# Editing a nanobody against a Rhizobium cupin

The target was a cupin domain-containing protein from *Rhizobium leguminosarum*: MATALKVELASLRQGDGLTAAFEGRAHEAPVSFFEVDMKEGGSVPLHRHPYAELWIVADGEVAFTVDGESGPARIGEVVIVPAGIAHCFQNTGRGRLQMTCIHASDTFITEWL

The starting binder was a 124-residue nanobody: QVQLVESGGGLVQTGDSLRLSCAASGRTDSINIMGWFRQAPGKERELVAAIFLDLPSTYYADFAKGRFTISRDNAKNMLYLRMSSLKPEDTAVYYCAAPGAGYSTLTINEFDYWGQGTQVTVSS

The predicted pose of the binder on its target:
């Protein structure tokens, strides 16, 4: 019997934070993701991964810098961060940013810069 | 507007463990990253570990990986650094720190709020 495995996103949150983190390694899945829920003015500083990352904005606005080039992203857009490329982002909108960040790896590997 | 106060330093022997604490107070609702830095005599202050409050993610310097654990008690606004397998080269003043809003790197220049530091001395 092939059974779908389900995990509650709320069980993947830490402390009082609303962002969830999923590492596929624990489930033999080849991807990991953050389900970002970030307060107004929140940010993630400059870093890079040995794999590509995709951002899908579900609600709100994000300002990114990727390879030194800045821009906004909004609902309906996918931001593509190639492997090895330095990037950062900030919630510059009003209200919370809700965004899925998909990492092409079964575990998170981050080099902070 | 943010105040950080470290505690838990002391004199220990090589191989011992020690837990540092940092109490945060004031307008902490704007803080989304907290970290520990250290400064040995005659050396530059260096980042040891950082924890993200909006992401379940942590950073460790190479010398800290496998030996140090950063954690946080959100209800108490407490940041911790558990240090194990301590070596004489870990002797330093340890600082709790946080950046202001909107910073783009984890470099020392981006950190606006600092504690006064707590001394850790590891004897042979």
């Amino acid at each position: 019997m092939a059974t779908a495995l389900k995990v509650e996103l709320a069980s993947l949150r830490q402390g009082d934070g609303l962002t969830a983190a999923f590492e596929g390694r624990a489930h033999e899945a080849p991807v990991s993701f953050f389900e970002v829920d970030m307060k107004e003015g929140g940010s993630v500083p400059l870093h890079r991964h040995p794999y590509a990352e995709l951002w899908i904005v579900a609600d709100g606005e994000v300002a990114f810098t990727v390879d030194g080039e800045s821009g906004p992203a909004r609902i309906g857009e996918v931001v593509i961060v190639p492997a090895g490329i330095a990037h950062c982002f900030q919630n510059t909108g009003r209200g919370r940013l809700q965004m899925t960040c998909i990492h092409a790896s079964d575990t998170f590997i981050t080099e902070w810069l | 507007q943010v105040q950080l106060v470290e505690s838990g330093g002391g004199l220990v022997q090589t191989g011992d463990s020690l837990r540092l604490s940092c109490a945060a107070s004031g307008r902490t609702d704007s803080i989304n990253i907290m970290g520990w830095f250290r400064q040995a005599p005659g050396k530059e202050r260096e980042l040891v570990a950082a924890i993200f409050l909006d992401l379940p993610s942590t950073y460790y310097a190479d010398f800290a990986k496998g030996r140090f654990t950063i954690s946080r008690d959100n209800a108490k606004n407490m940041l911790y650094l558990r240090m194990s397998s301590l070596k004489p080269e870990d002797t330093a003043v340890y600082y709790c720190a946080a950046p202001g809003a909107g910073y783009s790197t984890l470099t020392i220049n981006e950190f606006d709020y600092w504690g006064q530091g707590t001394q850790v001395t590891v004897s042979s």

Numbering runs sequentially along each chain and follows no antibody scheme. All structures and effects on binding were computed, not measured.

## The site

In the starting model, the binder's CDR2 loop met a largely nonpolar surface. Its Leu55 and Pro56 rested on target Thr19 and Phe34, while its Phe52 and Tyr59 leaned on target Trp112. Target Pro45 was covered by binder Ile33, Phe52 and Leu106. Hydrogen bonds linked CDR1 to target Lys39 and Ser43, and CDR3 to target Leu46.

Each variant was made from the best binder so far, called the parent sequence, and compared with it.

## CDR3 and its CDR2 neighbors

The first variant changed serine 30 to alanine, tyrosine 59 to phenylalanine and tyrosine 103 to arginine. It ranked about level with the parent sequence and was not kept. Binder Phe59 still lay against target Trp112, and binder positions 30 and 103 had only grazed the target, so there may have been little to lose.

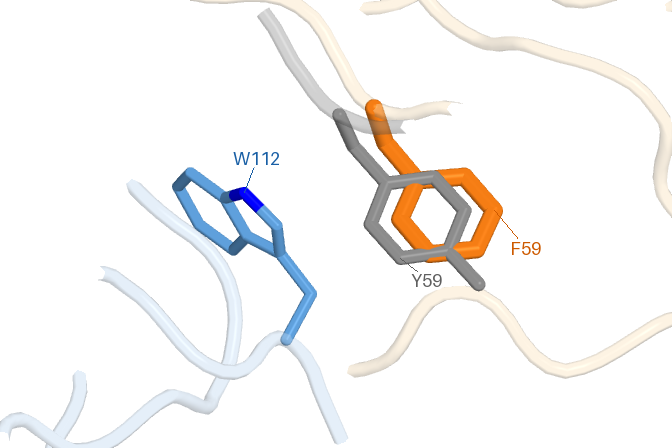
Tyrosine 59 to phenylalanine beside target Trp112, with the old side chain gray, the new one orange and the target blue. Each close-up shows one of several predicted models, with close polar atoms joined by dashes; a bond that most other predictions lack is treated as absent in the text.

With phenylalanine 52 to arginine, tyrosine 103 to phenylalanine and serine 104 to aspartate, predicted affinity fell. The variant could not be placed reliably on the target. Binder Phe52 had covered target Pro45 and Trp112, where a charged replacement may fit poorly, although the other edits could share the blame.

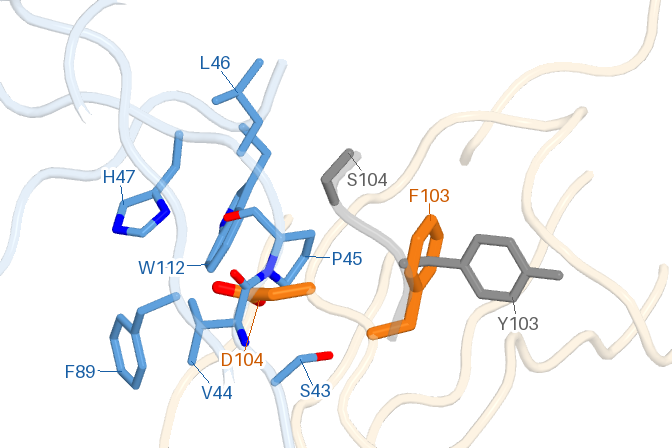
Tyrosine 103 to phenylalanine and serine 104 to aspartate, overlaid on the parent's pose near target Ser43, Pro45 and Leu46.

Serine 57 to isoleucine, serine 104 to isoleucine and leucine 106 to tryptophan left computed binding about the same. Binder Ile57 reached target Phe34, and binder Ile104 touched target Cys88 while keeping the backbone hydrogen bond to Leu46. Binder Trp106 met the same partners as the leucine had. Meanwhile binder Leu55 lost target Phe34, so gains and losses may have canceled.

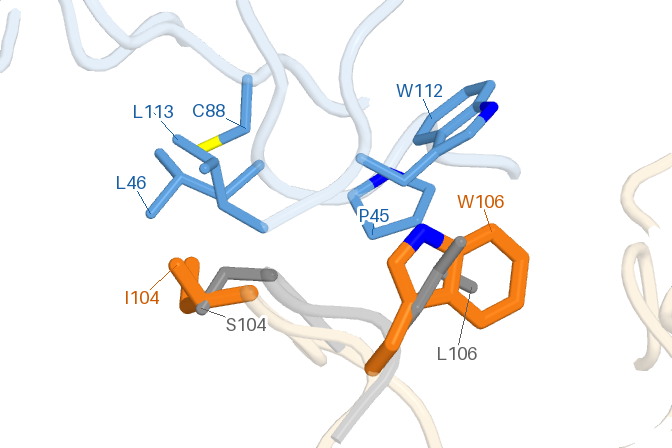
Leucine 106 to tryptophan and serine 104 to isoleucine, with target Pro45, Leu46, Cys88 and Trp112.

A variant combining tyrosine 59 to phenylalanine, glycine 102 to histidine and leucine 106 to isoleucine ranked lower. Its pose was uncertain. Binder Gly102 had skimmed target Gly41, Ser43 and Gln90, perhaps leaving no room for a ring. Isoleucine, which branches closer to the backbone than leucine, might also have fitted target Pro45 and Trp112 less well.

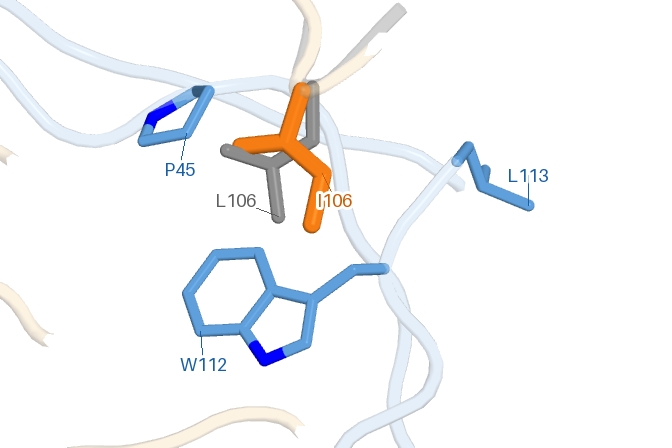
Leucine 106 to isoleucine beside target Pro45, Trp112 and Leu113.

## CDR2 against target Phe34 and Trp112

The edits aspartate 54 to threonine, proline 56 to asparagine and threonine 105 to serine sent computed binding down. No dependable complex emerged. Binder Pro56 had nestled among target Gln14, Thr19, Ala21 and Phe34. Proline both supplies nonpolar surface and restrains a loop, so its loss was one plausible cause.

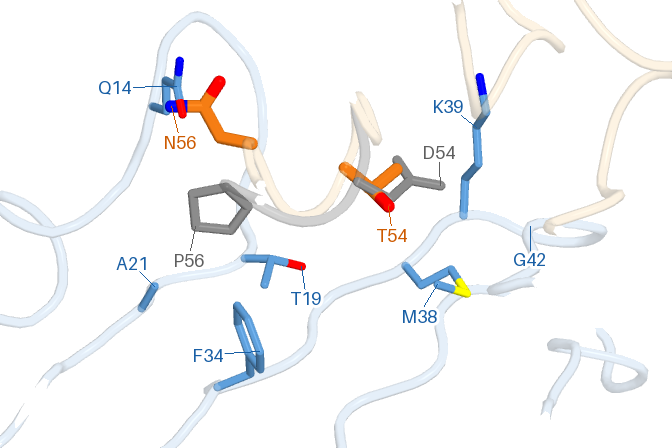
Proline 56 to asparagine and aspartate 54 to threonine, overlaid on the parent's pose near target Thr19, Phe34 and Met38.

When leucine 55 to asparagine was tried alone, predicted affinity fell. The leucine had lain against target Thr19, Phe34 and Val44, whereas the variant had no well-defined placement. Asparagine is similar in size but polar, which suggests that this patch favored a hydrophobic partner. Burying an amide is costly unless new hydrogen bonds replace those it made with water.

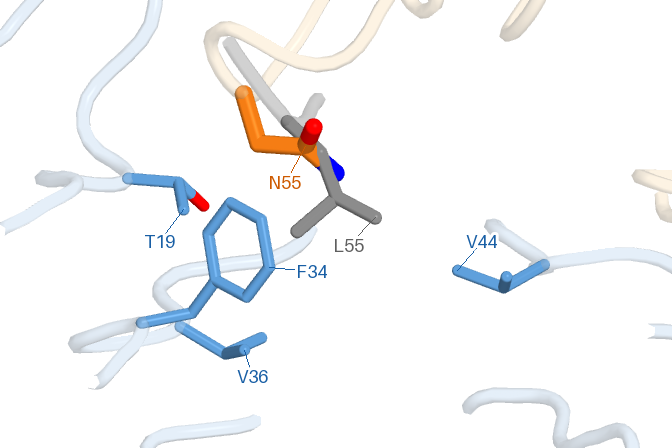
Leucine 55 to asparagine, overlaid on the parent's pose among target Thr19, Phe34, Val36 and Val44.

On its own, tyrosine 59 to phenylalanine left the ranking essentially unchanged. The hydroxyl therefore seemed dispensable, although this model was too uncertain to show whether the ring still met target Trp112.

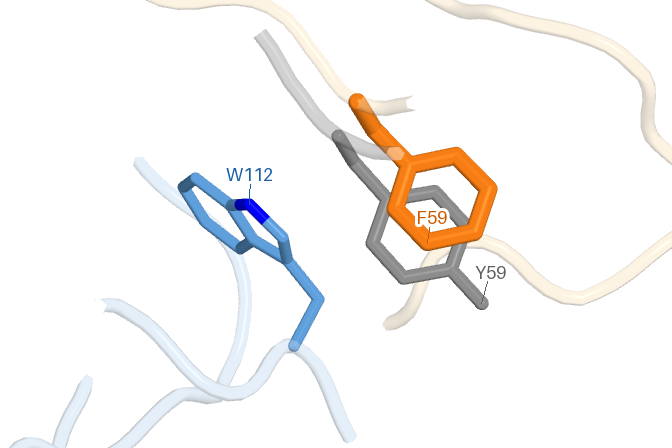
Tyrosine 59 to phenylalanine next to target Trp112.

Pairing proline 56 to isoleucine with threonine 105 to arginine lowered predicted affinity. The new contacts could not be assigned. Isoleucine preserved nonpolar character near target Phe34 but gave up proline's rigidity, and arginine introduced a charge where binder Thr105 had touched target Leu46. Either could have been responsible.

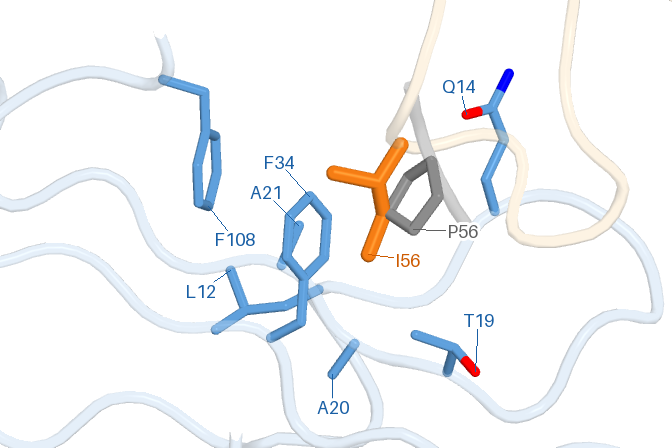
Proline 56 to isoleucine, overlaid on the parent's pose near target Gln14, Thr19, Ala21 and Phe34.

After asparagine 32 to aspartate and proline 56 to arginine, computed binding went down. The pose was again unreliable. A long, charged side chain may have been ill suited to the proline's seat by target Ala21 and Phe34, but the accompanying edit prevented a firm conclusion.

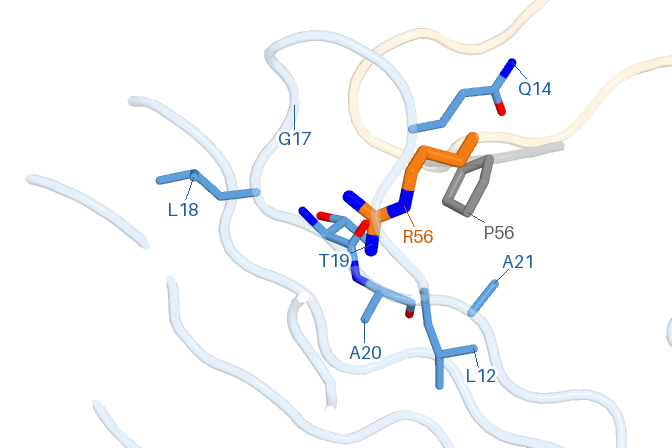
Proline 56 to arginine, overlaid on the parent's pose near target Gln14, Thr19 and Ala21.

The variant carrying isoleucine 51 to tyrosine and phenylalanine 52 to serine ranked lower. It gave no trustworthy binding geometry. Serine removed the ring that had covered target Pro45 and Trp112. Binder Ile51 had made no lasting target contact, so any harm from the tyrosine was probably indirect.

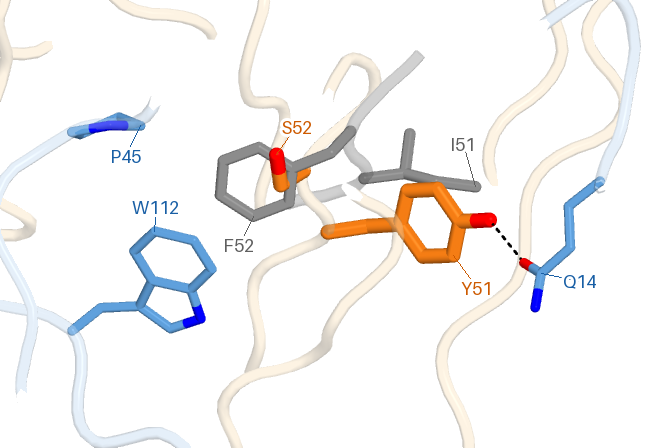
Phenylalanine 52 to serine and isoleucine 51 to tyrosine, with target Gln14, Pro45 and Trp112.

Changing only tyrosine 59 to glutamate made predicted affinity fall. The complex was poorly defined, but the tolerated phenylalanine offered a comparison: target Trp112 apparently preferred a nonpolar neighbor to a carboxylate. The parent sequence was still the starting design.

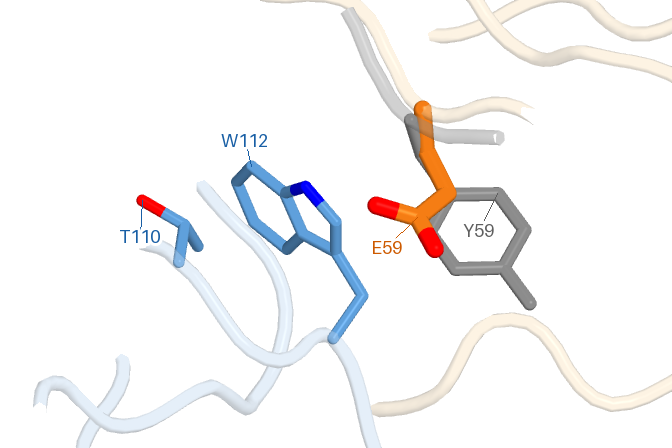
Tyrosine 59 to glutamate beside target Thr110 and Trp112.

## The tip of CDR2

With the single edit aspartate 54 to glutamate, predicted affinity rose, and the variant became the parent sequence. The aspartate had touched target Met38 and made a backbone hydrogen bond to target Thr19. Glutamate retained these, and added a hydrogen bond to the backbone of target Lys39 and a salt bridge with target Arg96. Since the charge was unchanged, the extra methylene probably helped by extending its reach.

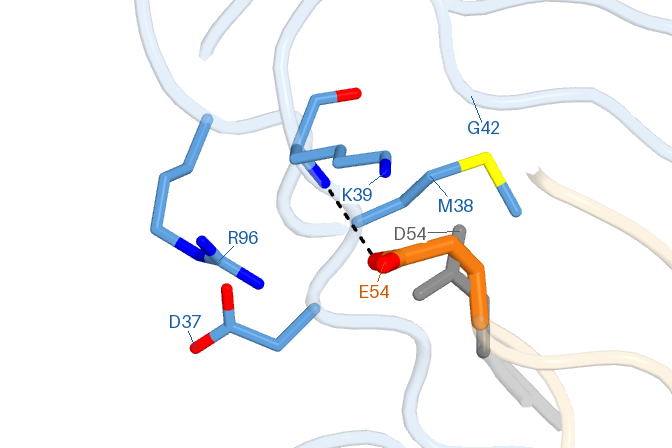
Aspartate 54 to glutamate among target Met38, Lys39 and Arg96.

Leucine 55 to phenylalanine made no clear difference to computed binding, and the parent sequence stayed. The leucine had contacted target Phe34 and Val44, and the ring also reached Thr19 and Met38. The patch seemed to accept a larger hydrophobic residue without rewarding the added contact.

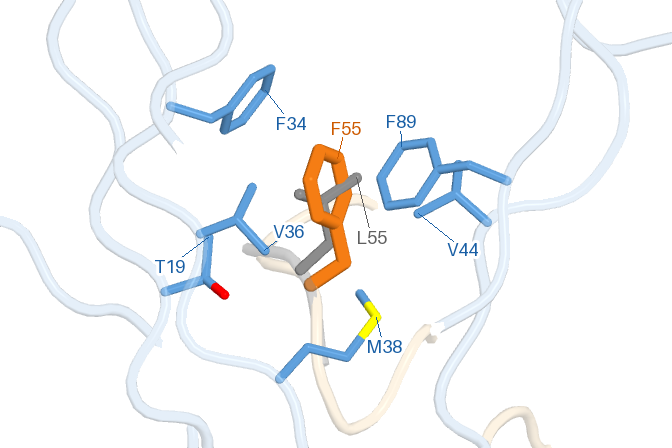
Leucine 55 to phenylalanine among target Thr19, Phe34, Met38 and Val44.

## Along target Gly41 to Leu46

Together, asparagine 32 to aspartate and phenylalanine 52 to tryptophan ranked lower and were set aside. Binder residue 32 switched its hydrogen bond from the backbone of target Gly41 to that of Ser43. Binder Trp52 covered target Pro45 and Trp112 as phenylalanine had, but binder Leu55 slipped off target Phe34 and Val44, which may explain the loss.

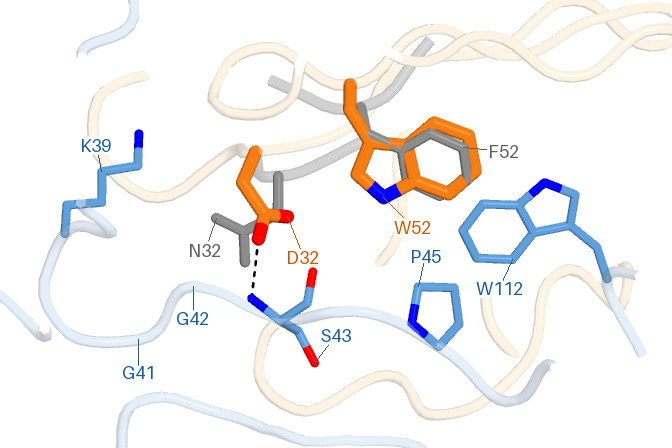
Asparagine 32 to aspartate and phenylalanine 52 to tryptophan, with target Gly41, Ser43, Pro45 and Trp112.

When asparagine 32 to aspartate and phenylalanine 52 to tryptophan were joined by tyrosine 59 to isoleucine, computed binding went up. All three entered the parent sequence. Binder Trp52 now also touched target Val44 and hydrogen-bonded to the backbone of target Ser43, which a phenylalanine ring cannot do. Binder Ile59 kept the contact with target Trp112, although binder Glu54 lost some of its partners.

Only position 59 distinguished this variant from the preceding one, so isoleucine made the difference in this background. Perhaps the smaller side chain gave the bulky binder tryptophan room to settle.

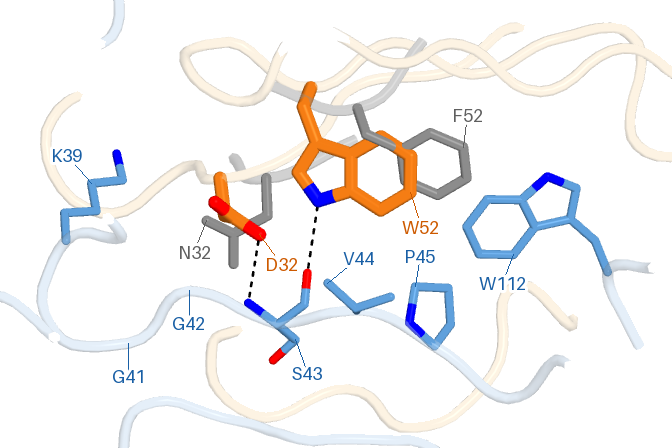
Asparagine 32 to aspartate and phenylalanine 52 to tryptophan, with target Gly42, Ser43, Val44, Pro45 and Trp112.

Leucine 55 to phenylalanine plus serine 104 to threonine ranked higher, and both edits were kept. In the parent sequence, binder Leu55 had touched only target Thr19, and the ring restored contact with Phe34 and Val44. Binder Thr104 preserved the backbone hydrogen bond with target Leu46 and, being a methyl group larger, also met Cys88. Phenylalanine may have filled a gap that was absent when it was first tried, but the two contributions were not separated.

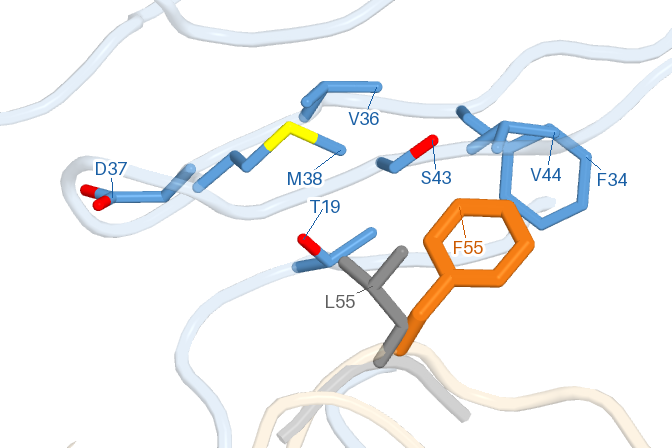
Leucine 55 to phenylalanine beside target Thr19, Phe34, Val36 and Val44.

## The interface as a whole

That variant was the best overall and ranked far higher than the starting design: QVQLVESGGGLVQTGDSLRLSCAASGRTDSIDIMGWFRQAPGKERELVAAIWLEFPSTIYADFAKGRFTISRDNAKNMLYLRMSSLKPEDTAVYYCAAPGAGYTTLTINEFDYWGQGTQVTVSS

It differed from the start in carrying Asp32, Trp52, Glu54, Phe55, Ile59 and Thr104.

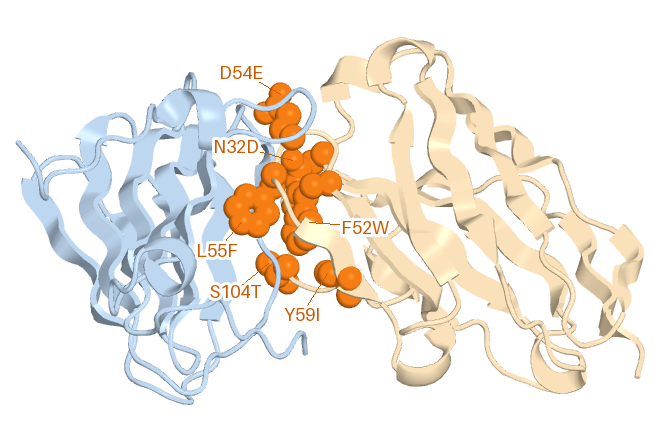
The final complex, with the target pale blue, the binder pale orange and the side chains that differ from the start as orange spheres.

The predictions favored a binder built around a largely hydrophobic CDR2. That meant an aromatic residue at 52 over target Pro45 and Trp112, leucine or phenylalanine at 55 facing target Phe34 and Val44, and a nonpolar side chain at 59. Binder Trp52 and Asp32 were favored only alongside Ile59, so these three are best treated as a set.

Around this core, the models preferred glutamate at binder position 54, long enough to reach target Arg96. The best design also held hydrogen bonds from binder positions 32, 52 and 103 to target Ser43, and a backbone pairing between binder Thr104 and target Leu46.

The clearest choices to avoid were a polar amide at binder position 55 and a negative charge at 59. Every variant that replaced binder Pro56 or removed the aromatic ring at 52 also ranked lower, although each carried other edits, so the predictions favored keeping both.